# Interface mutations in a nanobody against a glycerol-3-phosphate dehydrogenase domain protein

The target was a gammaproteobacterial protein containing a glycerol-3-phosphate dehydrogenase C-terminal domain. Its binding site combined helices with adjoining loops.

Target sequence: GDGGGVDALLPALQACYPQLPEALLHGLARRHGTRTRALLGDAQTVEALGMHFGAGLYAREVDYLVEHEWATHAEDVLWRRTHSGLRLDAAQQARLATYLATPLAPAQAPATNP

Starting nanobody: QVQLQESGGGSVQAGGSLKLSCAASGRTFIDYLIGWFRQAPGQDREFVATIRSSGSANYADSVKGRFTISRDNAKNTGYLQMNSLKPEDTAVYYCAARDYFSLSYDDEFDYWGQGTQVTVSS

Here is the predicted structure of the unmutated complex.
């Protein structure tokens, strides 16, 4: 929030997202400030945030960064936008990289013959 | 490994609506990219829509604005709301899932349902 930091934003976020843990909302507010509501949108539960990569980093935040903040690679998310790189182990970082690399492009139909 | 079962298909008149469901069992649904594909007789299977566990979705141009993909991760179920249906939407609709932890990149979607028929009459 303005001048008062995350403490000014948190009560409104808790009112809007009563099912989300306070620690999660606090971290998002610290990282994203007034954009936290846009990031969360209609995601009212932890399950709606999608895959958890570790250290409180969920797919919803990752997708927001890709779509609205020009993140394109795991390094952008880990080091530039969320600073999660030191808190995730190598397997967790690889999982994030695989998630970001997975295309939404059309797949060929499975062949019945090899 | 996940097993997928489609439901909600049927016959409707042009301009009508249907909502398809895809119930998943087995491994945790939240770890999968979920997609809907369709195949009309004599044609290749074509992409309809995909949705990430986060709720982010992508659509084929032919259905954009008319179809809405969604998912309920707590219920392990995906959905395809189909509005303003046209005769050219007639097809068998398949739910598919892609596992982010697959060791193979030969197949974009690893698991497929058996399909549900949608018929749109003029």

The target's helices contributed Glu47, Ala59, Arg60, Asp63, Arg95 and Tyr99, and its loops Gly50, Met51 and Thr102 to Pro106. Numbering is sequential along each chain and follows no antibody scheme. All structures and outcomes were computed, with scoring at the interface, and none was measured. Each trial mutated the best nanobody so far, the incumbent.

## Trial 1

Mutating Ser54 to Arg and Phe101 to Gln made predicted affinity fall sharply. The binder's Ser54, in CDR2, had lain against target Ala59 and hydrogen-bonded to Arg60, Asp63 and Tyr99. The variant could not be placed reliably. Arginine was plausibly too large for this niche, although neither mutation was isolated.

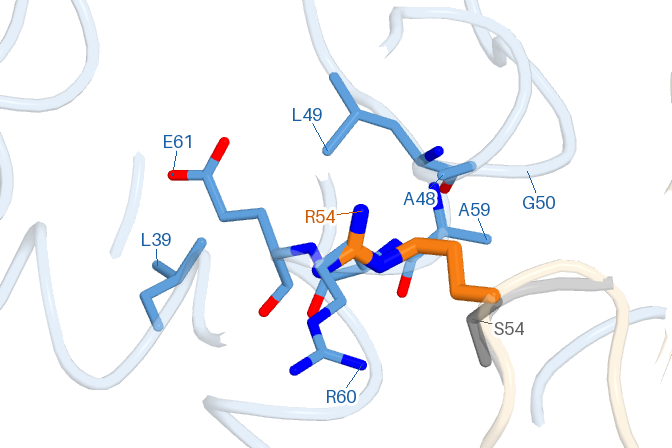
Ser54 to Arg on the incumbent's pose, with the old side chain gray, the new orange, and target Leu49, Ala59 and Arg60 blue. In every panel, a dashed line is a polar contact in that particular model; the discussion ignores those that don't recur across predictions.

## Trial 2

Ser56 to Pro with Arg98 to Tyr left the score essentially level. Proline replaced a hydrogen bond to target Asp63 with simple packing, while tyrosine in CDR3 met target Thr102 as arginine had. The bond from position 56 therefore seemed dispensable.

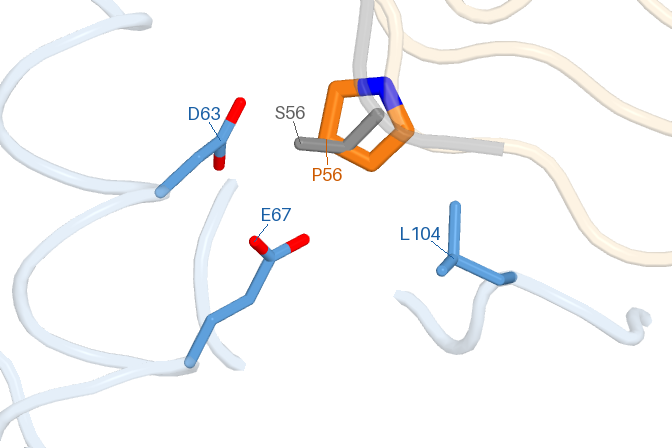
Ser56 to Pro beside target Asp63, Glu67 and Leu104.

## Trial 3

With Tyr100 to Glu and Glu108 to Arg, both in CDR3, predicted affinity hardly moved. The binder's Glu100 still reached target Met51 and Tyr99 but missed Thr102, and position 108 made no lasting contact. Salt bridges to target Arg95 and Asp63 disappeared without evident net cost.

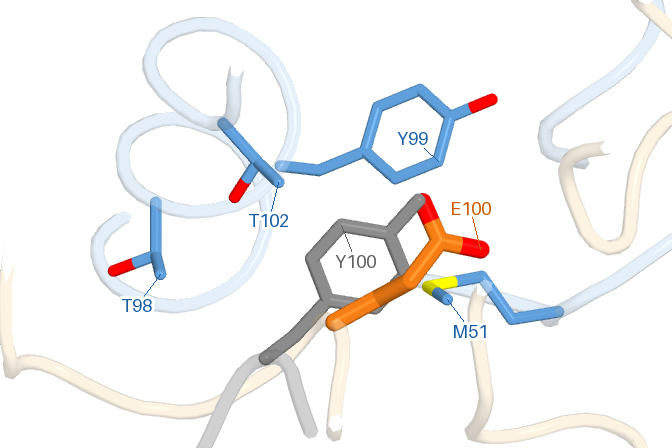
Tyr100 to Glu with target Met51, Tyr99 and Thr102.

## Trial 4

The combination of Thr50 to Val, Ser54 to Lys and Tyr100 to Trp was far inferior by the score. No dependable complex emerged. A long side chain had again replaced the serine bonded to target Asp63, suggesting crowding, though the other mutations may have contributed.

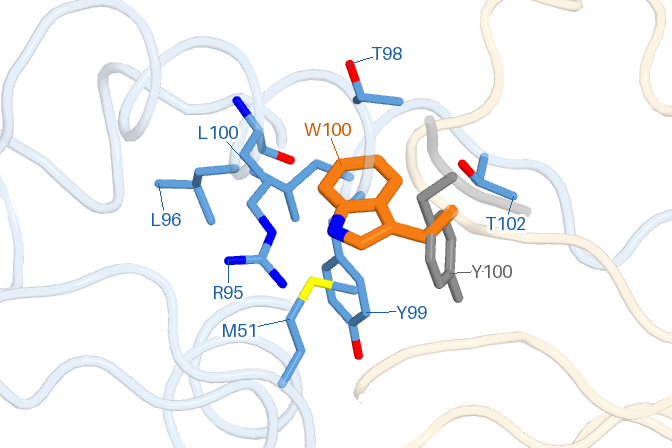
Tyr100 to Trp on the incumbent's pose, near target Met51, Tyr99 and Thr102.

## Trial 5

After Phe101 to Arg, Leu103 to Pro and Tyr105 to Pro, predicted affinity rose, and this variant became the incumbent. The contacts offered little explanation. The binder's Arg101 put a positive charge near target Arg95, and neither proline steadily touched the target, although framework Phe37 gained contact with target Pro110. The prolines may have stiffened CDR3.

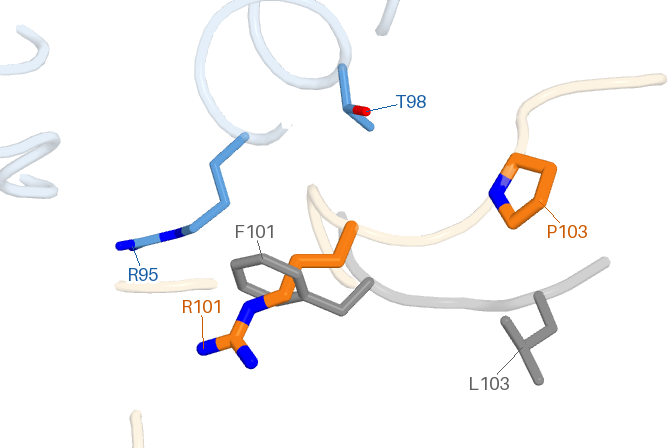
Phe101 to Arg and Leu103 to Pro near target Arg95 and Thr98.

## Trial 6

Ser54 to Leu with Arg98 to His proved greatly inferior by the score. The model found no convincing arrangement. Leucine is uncharged but bulky and cannot hydrogen-bond to target Asp63, so any difficulty at binder position 54 probably went beyond charge.

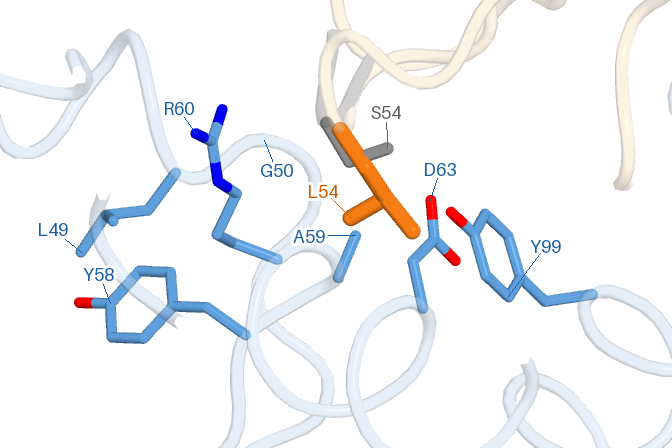
Ser54 to Leu on the incumbent's pose, among target Ala59, Arg60 and Asp63.

## Trial 7

Changing Thr50 to Ser and Arg101 to Gly made no appreciable difference. Serine preserved the hydroxyl that bonded to the backbone of target Leu104. Glycine removed the like charge beside target Arg95 but supplied no contact in return.

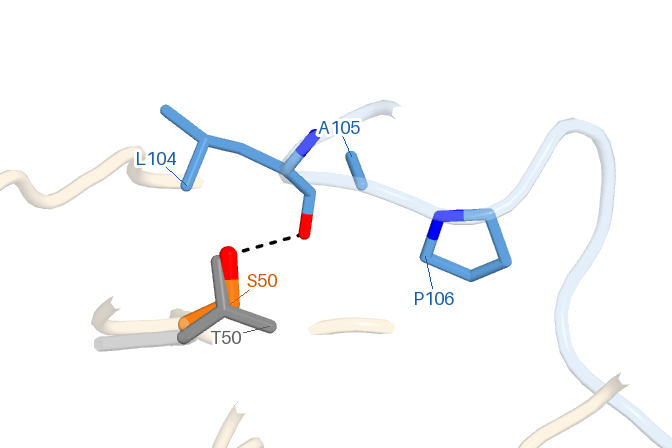
Thr50 to Ser alongside target Leu104, Ala105 and Pro106.

## Trial 8

Leu33 to Gln with Arg101 to Asn was superior by the score, and both were carried forward. In CDR1, leucine had only grazed the target, whereas glutamine hydrogen-bonded to its backbone at Pro103 and Leu104. Asparagine turned a likely repulsion from target Arg95 into a hydrogen bond. Either could have accounted for the gain.

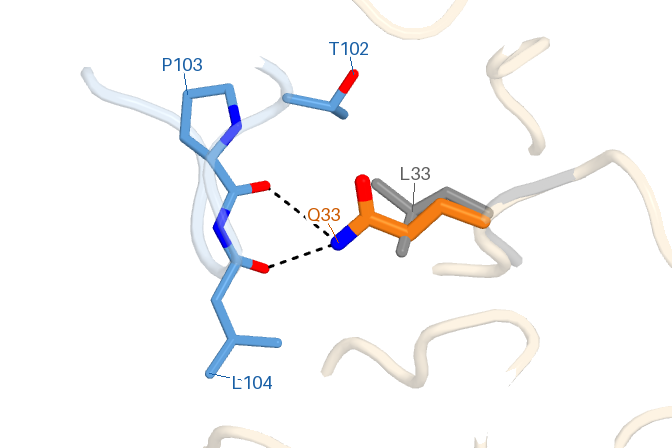
Leu33 to Gln with target Thr102, Pro103 and Leu104.

## Trial 9

On mutating Arg52 to Lys and Tyr100 to Phe, predicted affinity fell. Lysine in CDR2 kept the salt bridge to target Asp63 but lost arginine's hydrogen bonds to target Tyr99 and Thr102, and two nearby bonds to the target's loop also vanished. Phenylalanine retained tyrosine's packing, making lysine the likelier cause.

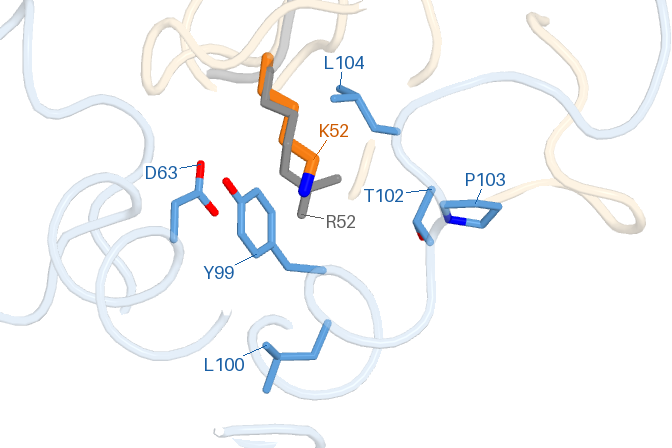
Arg52 to Lys near target Asp63, Tyr99 and Thr102.

## Trial 10

Ser56 to Lys and Tyr100 to Ile scored on a par with the incumbent. Lysine exchanged a hydrogen bond to target Asp63 for a salt bridge to Glu67, and isoleucine kept tyrosine's packing partners. Loss of the bridge between binder Asp31 and target Arg95 may have offset any benefit.

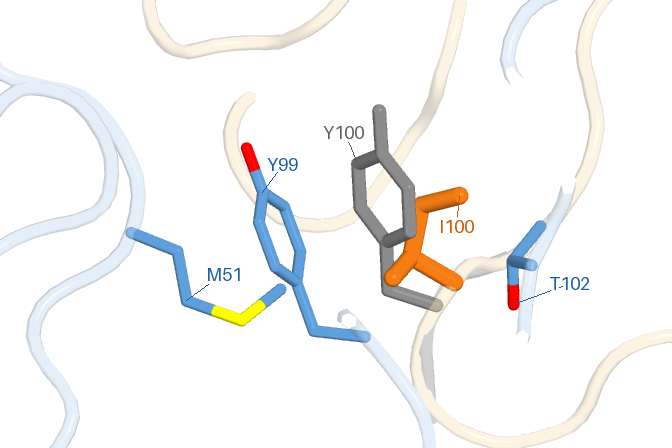
Tyr100 to Ile beside target Met51, Tyr99 and Thr102.

## Trial 11

With Thr50 to Ala, Asn58 to Thr and Tyr100 to Asn, predicted affinity held steady. Alanine gave up the bond to target Leu104, threonine still rested on target Leu104 and Ala105, and asparagine met target Met51 and Tyr99. These binder positions appeared permissive.

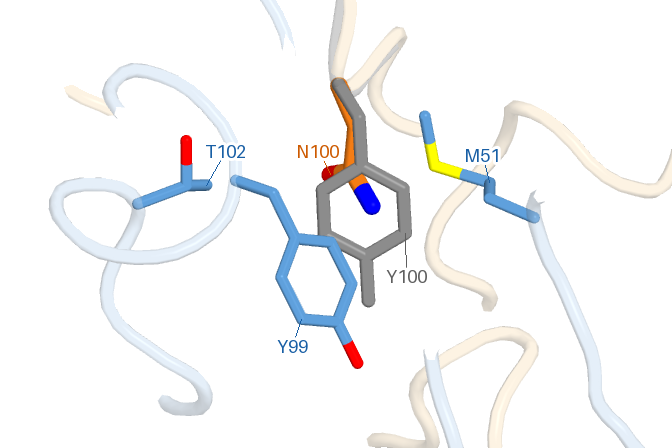
Tyr100 to Asn with target Met51, Tyr99 and Thr102.

## Trial 12

Ser53 to Arg with Arg98 to Tyr brought a steep fall in predicted affinity and left the pose uncertain. The binder's Ser53 had hydrogen-bonded to the backbone of target Met51. Its replacement was the stronger suspect because the tyrosine was tolerated in trial 2, although binder Arg98 had since gained a bond to target Pro103.

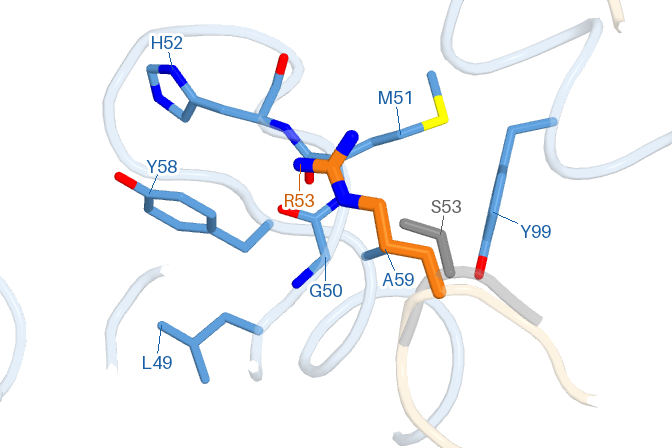
Ser53 to Arg on the incumbent's pose, near target Gly50, Met51 and Tyr99.

## Trial 13

Pairing Ser54 to Lys with Tyr100 to Glu gave a design far inferior by the score, with no settled placement. The glutamate had been accommodated in trial 3, which implicated the lysine. A positive charge near target Asp63 apparently could not substitute for a compact hydroxyl.

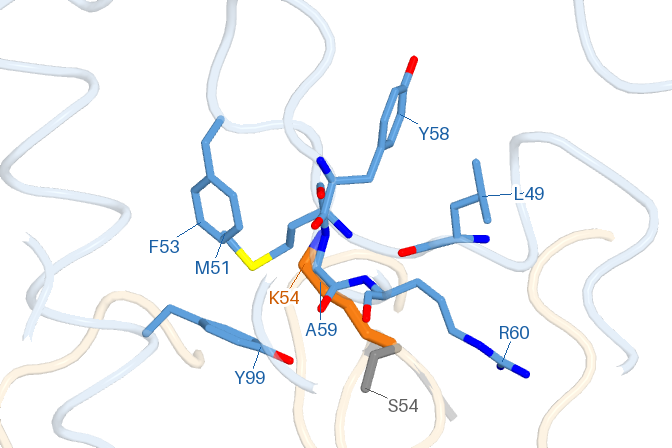
Ser54 to Lys on the incumbent's pose, beside target Ala59, Arg60 and Tyr99.

## Trial 14

After Asp31 to Asn, Ser53 to Val and Asn58 to Phe, predicted affinity fell heavily. No trustworthy pose was obtained. The mutations removed the charge paired with target Arg95 and the hydroxyl bonded to target Met51, and added bulk beside target Leu104. Their effects could not be separated.

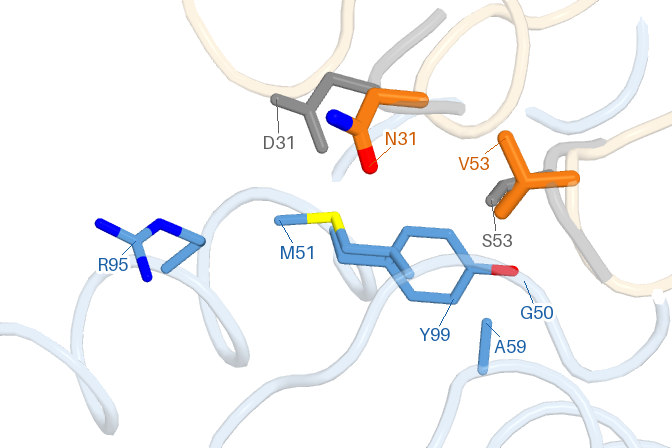
Ser53 to Val and Asp31 to Asn with target Gly50, Met51 and Arg95.

## Trial 15

Arg52 to Met with Asn101 to Tyr was inferior by the score. Methionine lay against target Tyr99, Thr102 and Leu104 but offered Asp63 no polar partner. Tyrosine maintained a hydrogen bond to target Arg95, yet that residue's salt bridge with binder Asp31 was lost. Either loss may have mattered.

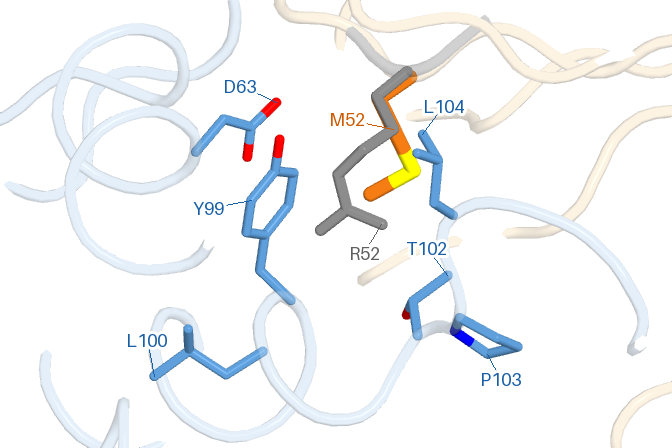
Arg52 to Met among target Asp63, Tyr99 and Leu104.

## Trial 16

When Gln33 to Leu, a reversion, accompanied Arg52 to Ser, predicted affinity rose and the variant became the incumbent. Leucine surrendered glutamine's bonds to the target backbone, and serine replaced arginine's network with a hydrogen bond to target Asp63. Meanwhile, binder Ser53 and Ser54 gained packing against target Met51 and Arg60, respectively. A small polar residue may have let CDR2 settle closer than arginine, lysine or methionine allowed.

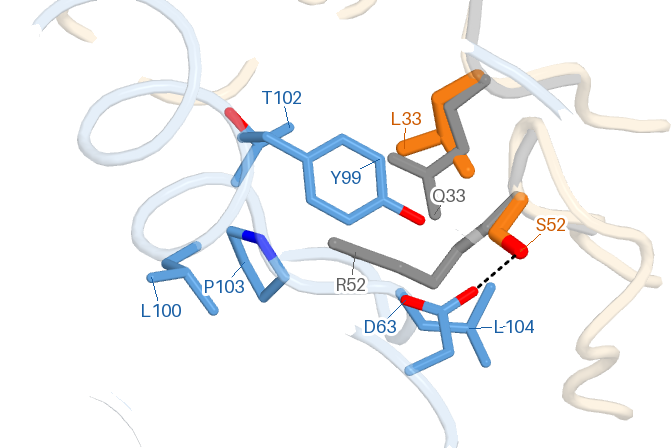
Arg52 to Ser and Gln33 to Leu near target Asp63, Pro103 and Leu104.

## Trial 17

Ser54 to Tyr, Tyr100 to Leu and Asn101 to Gln together caused a large fall in predicted affinity. The complex could not be modelled with confidence. An aromatic ring probably could not fit against target Ala59 and Arg60, consistent with the other enlargements of binder Ser54.

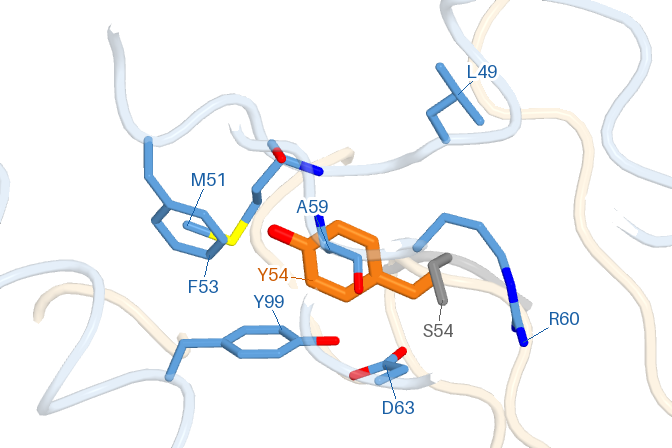
Ser54 to Tyr on the incumbent's pose, with target Ala59, Arg60 and Asp63.

## Trial 18

Ser53 to Ala with Asn58 to Asp was much inferior by the score and yielded no reliable pose. Alanine added no bulk, so the missing hydrogen bond to target Met51 was a plausible cause. A new charge beside the target's nonpolar Leu104 and Ala105 was another.

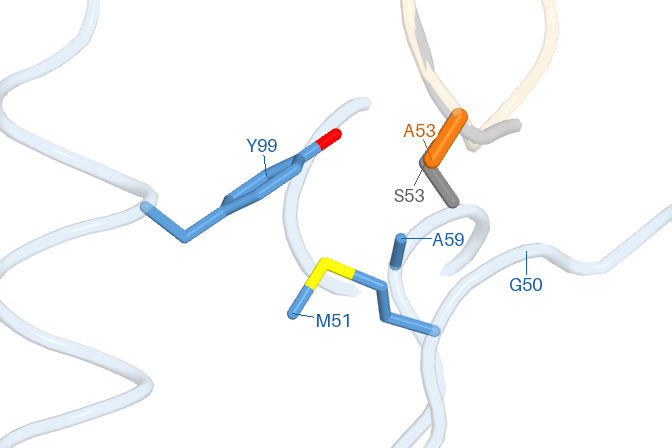
Ser53 to Ala on the incumbent's pose, near target Gly50, Met51 and Ala59.

## The resulting design and the target's preferences

The best design came from trial 16 and was far superior to the start by the score. It carried Arg52 to Ser, Phe101 to Asn, Leu103 to Pro and Tyr105 to Pro, and its interface was confidently predicted.

Final nanobody: QVQLQESGGGSVQAGGSLKLSCAASGRTFIDYLIGWFRQAPGQDREFVATISSSGSANYADSVKGRFTISRDNAKNTGYLQMNSLKPEDTAVYYCAARDYNSPSPDDEFDYWGQGTQVTVSS

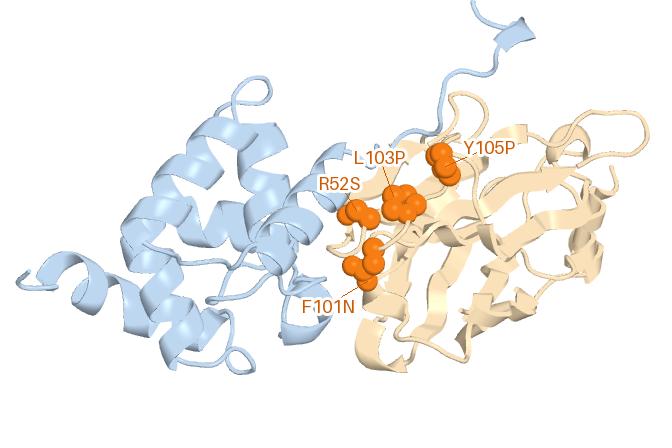
The final complex, with the target pale blue, the binder pale orange and the changed side chains as orange spheres.

The predictions favored small hydroxyl-bearing side chains in CDR2, with binder Ser52 and Ser54 bonding to target Asp63, and binder Ser53 to the backbone of target Met51. Every variant that replaced Ser53 or Ser54 fared far worse, although each carried other mutations. Opposite target Arg95, the preferred design placed an acid at position 31 and a neutral amide at 101, with two prolines further along CDR3. Binder positions 50, 56 and 100 accepted varied side chains. The predictions argued against enlarging position 54, removing the hydroxyl at 53, or placing lysine or methionine at 52.